Researcher: The target is a bacterial sensory transduction regulator from unclassified Pelagibacteraceae.

Target sequence: MSKKSIDSSPISHLEDIFNVKQEGTSSHSGEISLLTEIHDQKVIMDFQWIKDLKVLITSFSIDNYEYSFLTHHINKINNNLVIGTLKQNTNNKIVYKHSLPISGHASSEDIRLYLENILSEFNHLVSVLLKSDKIIQQSHNLINQKIVGHA

Starting binder: MKMSEEEFVKVSEIIKNSKSPEEVAEELAKKLGGASPEELRLAVALLFNVDDPEEVKRLWKELQQ

Modeller: Every structure and binding outcome here is a computed prediction, not a measurement.

Researcher: The first mutant has L42T and E62W. Binder L42, in helix 3, rests against target H73, while E62, in helix 4, grazes target K76 and N79. Does it bind more or less avidly?

Modeller: Less avidly, by prediction. T42 still meets H73 and W62 lies against K76, so the contacts don't explain the loss. The starting design stays as the template, the best so far, on which edits are made.

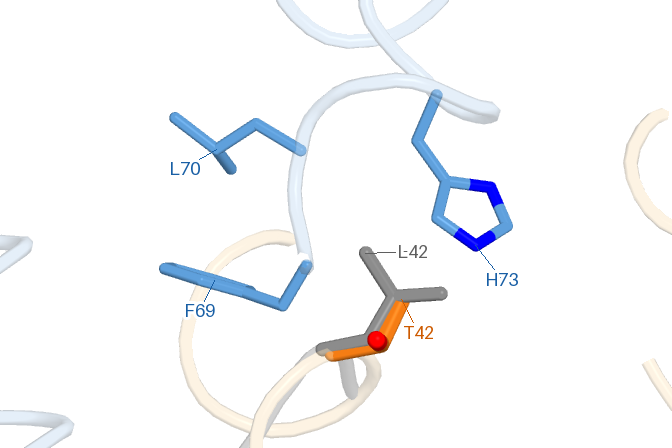
L42T beside target F69, L70 and H73, with the old side chain gray, the new one orange and target residues blue. Here and below, any dashes link polar atoms that lie close in one sampled model; the text goes by what most predictions agree on, which may be fewer bonds.

Researcher: Binder K30, in helix 2, has no steady contact with the target. Does K30L bring stronger binding?

Modeller: No, predicted binding weakens sharply, and no reliable bound arrangement emerges. There is no lost contact to account for this.

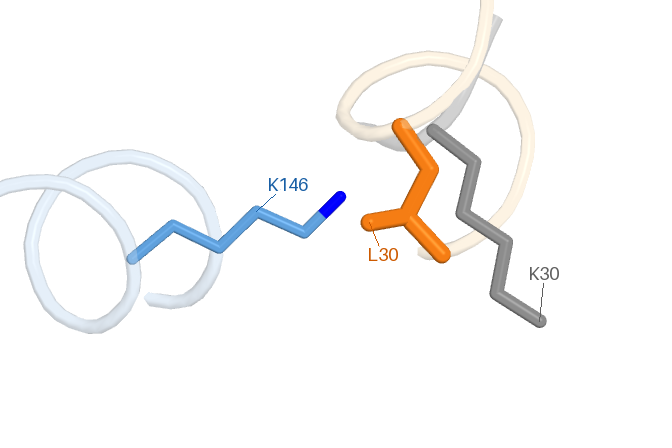
K30L, laid onto the earlier design's pose, with target K146.

Researcher: Binder E38, in helix 3, only brushes target F69. Does E38D undermine what the template does well?

Modeller: No, it is predicted to build on it, and E38D joins the template. D38 settles against F69, perhaps because the shorter side chain fits better beside the ring. Binder R41 also gains a backbone hydrogen bond with target S132, though binder L46 and F48 lose contact with target K76 and V128, respectively.

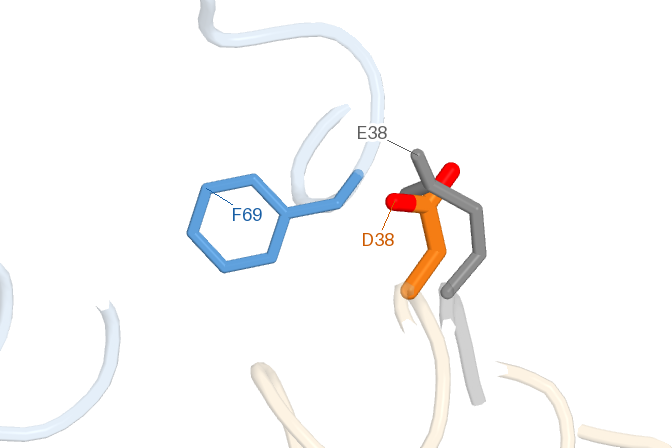
E38D with target F69.

Researcher: Binder E22, in helix 2, touches target Q138, and V44, in helix 3, touches target S132. After E22L and V44S, is binding more or less avid?

Modeller: Far less avid in the prediction, with no convincing complex. Serine may remove nonpolar packing needed at 44, but E22L could also be responsible.

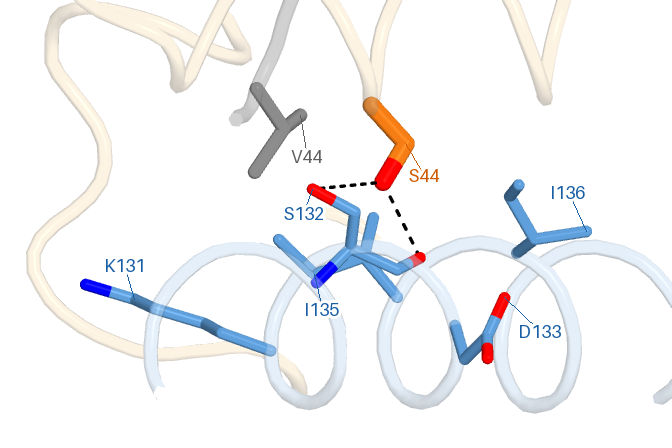
V44S among target K131, S132, D133, I135 and I136.

Researcher: Binder L40, in helix 3, leans on target I136. Does L40A strengthen binding?

Modeller: No, modelled binding is much weaker, and the binder cannot be placed with confidence. Alanine is probably too short to maintain that hydrophobic contact.

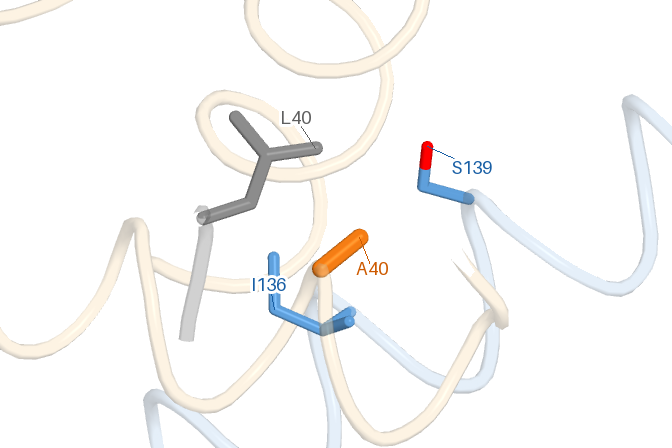
L40A, laid onto the earlier design's pose, with target I136 and S139.

Researcher: Binder L46, also in helix 3, now sits against target I77. Does L46S undermine the template?

Modeller: Yes, predicted binding falls. S46 finds no steady partner, although binder F48 regains target V128. A small polar side chain likely cannot cover I77 as leucine does.

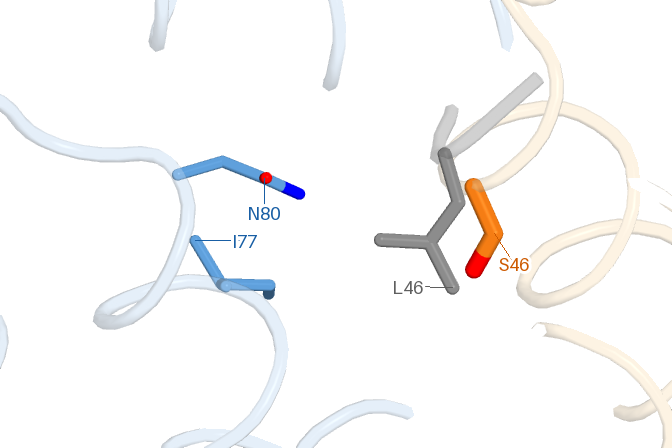
L46S with target I77 and N80.

Researcher: Binder R41, in helix 3, lies against target F69, D133 and I136, with a salt bridge to D133 and a backbone hydrogen bond to S132. Is binding more or less avid after R41F?

Modeller: Much less avid, the prediction suggests, and no dependable pose appears. Phenylalanine cannot pair with the charge on D133, and its rigid ring may fit poorly where arginine can bend.

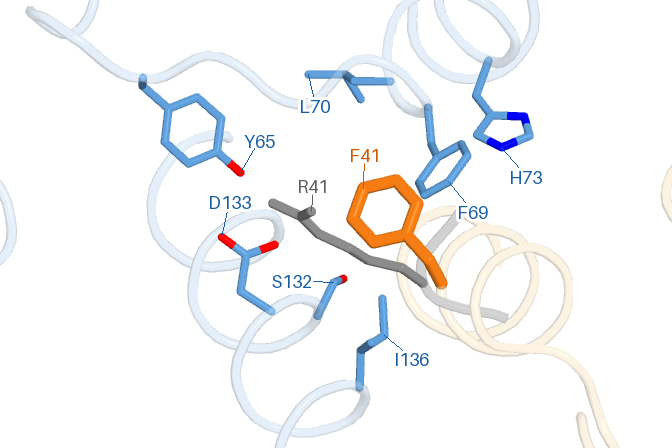
R41F with target residues including F69, S132, D133 and I136.

Researcher: Binder A25, in helix 2, nestles among target I135, Q138 and S139, with a backbone hydrogen bond to S139. Does A25I give stronger binding?

Modeller: No, computed binding drops steeply, leaving no trustworthy placement. The space probably suits a methyl group, and branched isoleucine would push the helices apart.

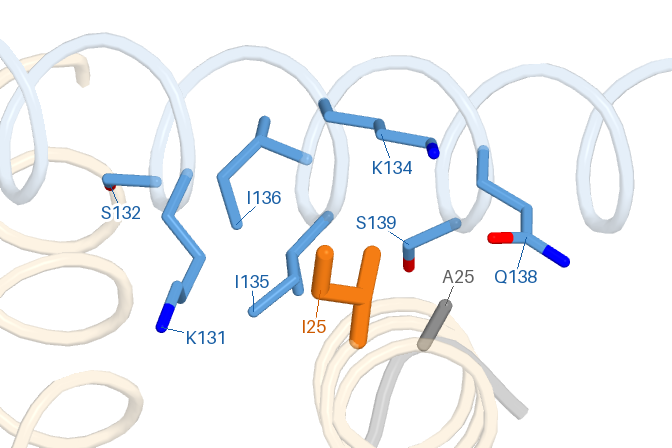
A25I, laid onto the earlier design's pose, with target residues including I135, Q138 and S139.

Researcher: Its binder neighbour V24 contacts target I135. Does V24W undercut the template?

Modeller: Yes, severely, according to the prediction. No clear binding mode remains, plausibly because tryptophan is too bulky for the space beside I135.

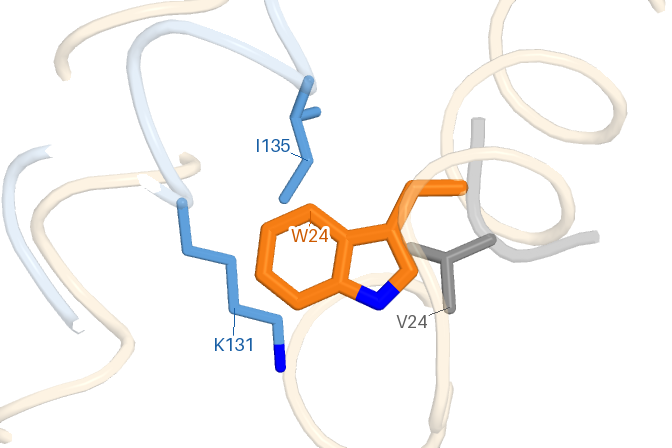
V24W with target K131 and I135.

Researcher: R41S replaces the binder arginine that bridges to target D133 and touches F69 and I136. More avid or less?

Modeller: Less avid, as modelled. S41 touches target F69, L70 and I136 and keeps the backbone bond to S132, but the salt bridge goes. Binder D38 also loses target F69, and binder L63 loses target H73. The charge pair probably matters, with small serine easier to accommodate than phenylalanine.

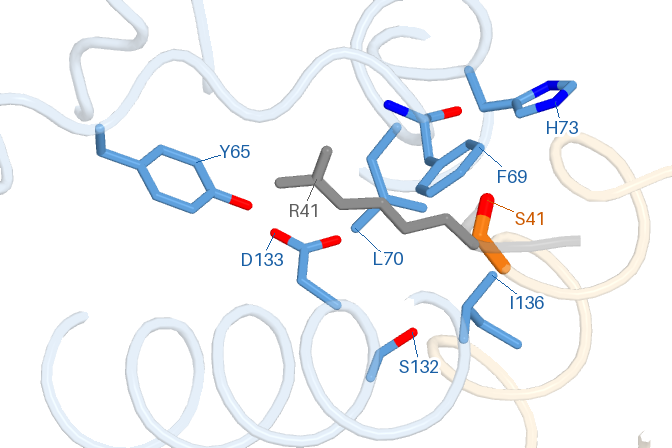
R41S with target residues including F69, L70, S132, D133 and I136.

Researcher: Binder P21, in helix 2, rests on target I135, and L63, in helix 4, on target H73 and K76. Do P21G and L63E together strengthen binding?

Modeller: No, binding is expected to weaken. G21 only skims target I135 and Q138. E63 keeps H73 and hydrogen-bonds to it but leaves K76, which gains a backbone hydrogen bond with binder E62. Lost nonpolar packing may outweigh the new bonds, though neither edit can be singled out.

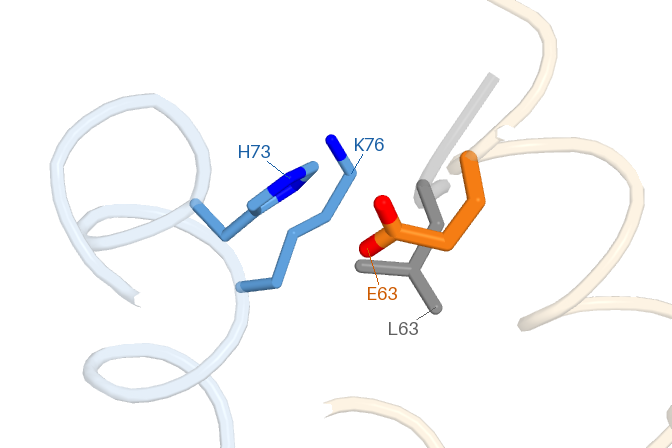
L63E with target H73 and K76.

Researcher: Binder F48, in helix 3, lies against target K131 and I135. Does F48L undermine the template's hold?

Modeller: No, the predicted hold improves, so the template now carries E38D and F48L. L48 keeps K131 and trades I135 for target V128. The smaller, still hydrophobic side chain may fit this stretch of helix more comfortably.

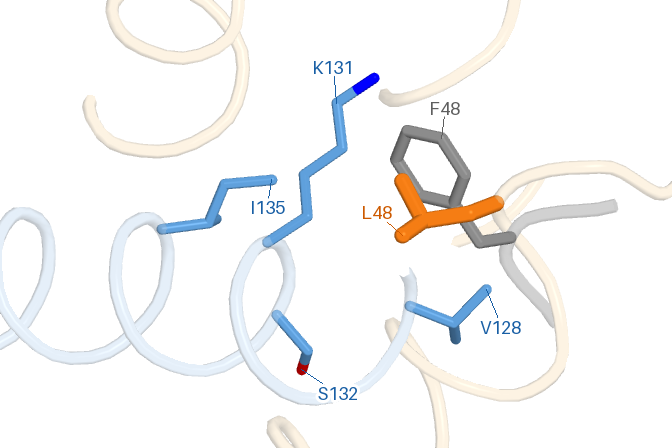
F48L with target V128, K131, S132 and I135.

Researcher: Binder P21 touches target I135, while N49, in helix 3, hardly reaches target H124 and V128. After P21D and N49Y, is binding more or less avid?

Modeller: More avid, by prediction, and both edits enter the template. D21 keeps I135 and adds packing and a salt bridge with target K131. Y49 spreads across target L81, H124, L125 and V128, and binder V50 gains target N80. Both the charge pair and the ring's coverage of a largely hydrophobic patch could help, but their shares cannot be separated.

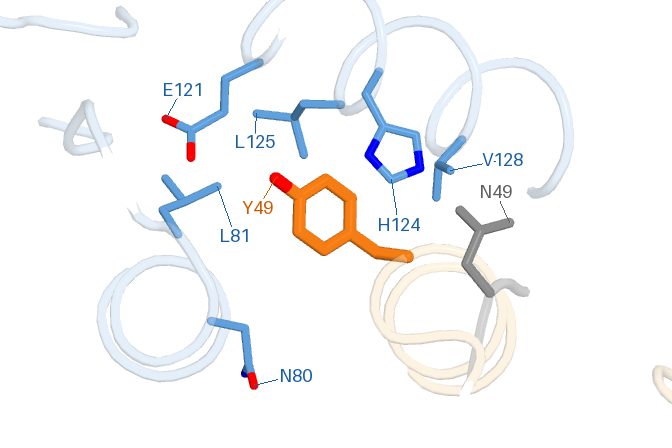
N49Y, with the old binder laid onto the new pose, among target residues including L81, H124, L125 and V128.

Researcher: In helix 2, binder V24 meets target I135 and E26 meets target L142. Do V24L and E26D bring stronger binding?

Modeller: No, predicted binding about matches the template, which stays unchanged. L24 still meets I135, while D26 scarcely reaches L142. Position 24 seems to accept a modest increase in size, though not tryptophan's bulk.

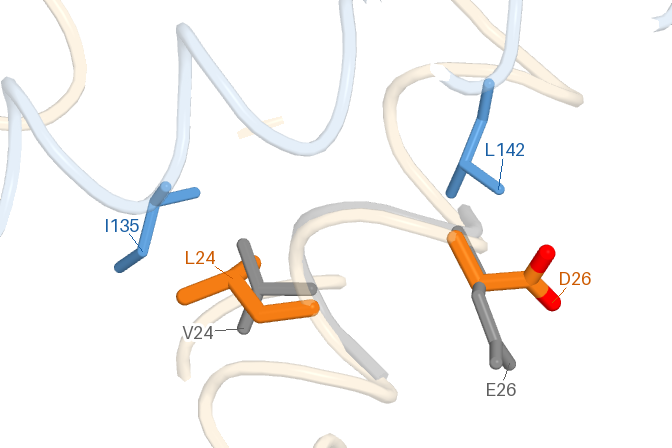
V24L and E26D with target I135 and L142.

Researcher: Binder V44 sits against target S132. Does V44T undermine what the template does well?

Modeller: Yes, computed binding declines. T44 keeps S132 and binder L63 gains target H73, but binder Y49 loses target L81 and L125, and V50 loses target N80. Threonine is close to valine in shape, so its polarity may shift how helix 3 sits. The mutant containing V44S is consistent with that.

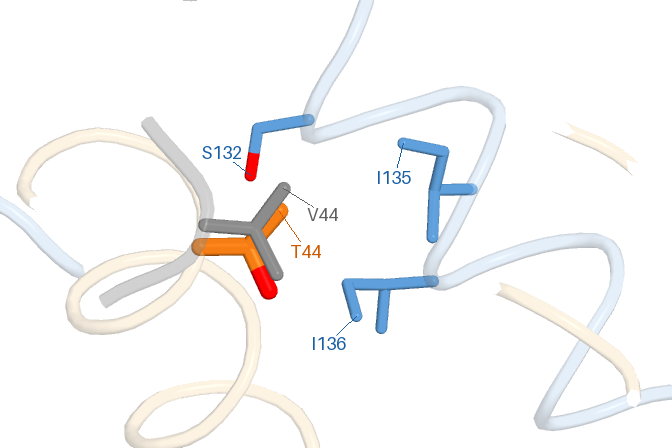
V44T with target S132, I135 and I136.

Researcher: In helix 2, binder A25 fits against target I135, Q138 and S139, and L28 lightly touches target I135, I136 and S139. With A25V and L28V, is binding more or less avid?

Modeller: Far less avid, as modelled. V25 keeps Q138 and S139, with a backbone bond to S139, but loses I135, which V28 now contacts. Binder D21 loses its packing against target K131 and I135, and binder A29 its backbone bond to S139. New links from binder A45 to target S132 and binder L46 to target K76 don't compensate. Crowding at 25 would agree with A25I, though L28V may contribute.

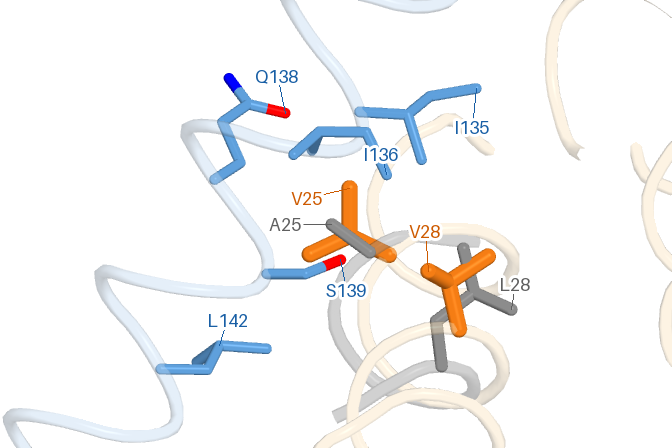
A25V and L28V with target I135, I136, Q138, S139 and L142.

Researcher: Binder L40 and R41 both touch target I136, and R41 also meets target F69, bonds with S132 and pairs with D133. Do L40E and R41I strengthen binding?

Modeller: No, predicted binding weakens despite added contacts. E40 keeps I136 and hydrogen-bonds to target H140. I41 touches F69, S132, D133 and I136 and retains the backbone bond. Binder L42 gains target K76 and I77, and V44 gains target I136. The missing salt bridge is a likely cost, as in the other R41 mutants, but L40E's effect isn't isolated.

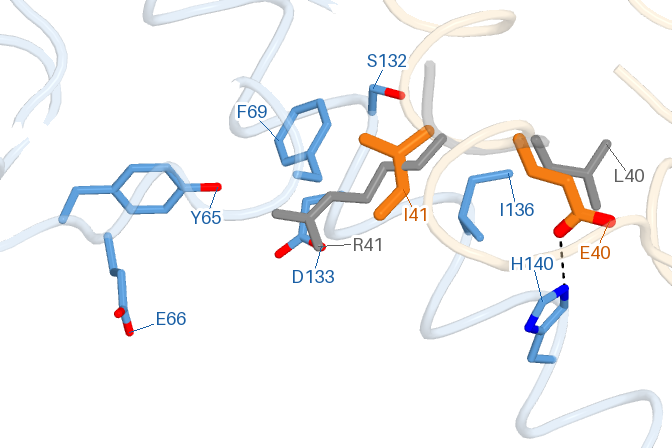
R41I and L40E with target residues including F69, S132, D133, I136 and H140.

Researcher: Which design comes out best overall?

Modeller: The template carrying P21D, E38D, F48L and N49Y. It is predicted to bind far better than the start, with a confidently modelled interface.

Final binder: MKMSEEEFVKVSEIIKNSKSDEEVAEELAKKLGGASPDELRLAVALLLYVDDPEEVKRLWKELQQ

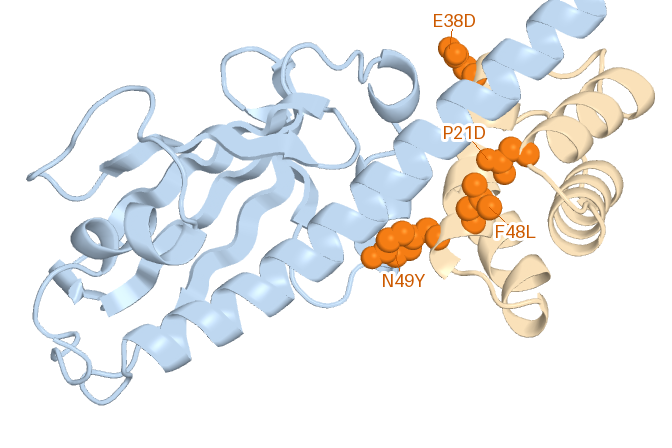
The whole final complex, with the target pale blue, the binder pale orange and side chains that differ from the start as orange spheres.

Researcher: What does this target want from a binder?

Modeller: The predictions favor an interface carried by binder helices 2 and 3. In helix 2, that means tiny alanine at 25 against target I135, Q138 and S139, and a moderate aliphatic side chain at 24. In helix 3, they favor arginine at 41 for target D133, aspartate at 38 beside target F69, and nonpolar L40, V44, L46 and L48 against target I136, S132, I77 and V128, respectively. Aspartate at 21 facing target K131 and tyrosine at 49 over the patch around target L125 are favored as a pair.

They argue against branching at binder position 25, large rings at 24 or 41, trimming L40, polar replacements at 44 or 46, and, for unclear reasons, K30L. Extra contacts alone don't ensure better predicted binding, especially when the salt bridge to target D133 is lost.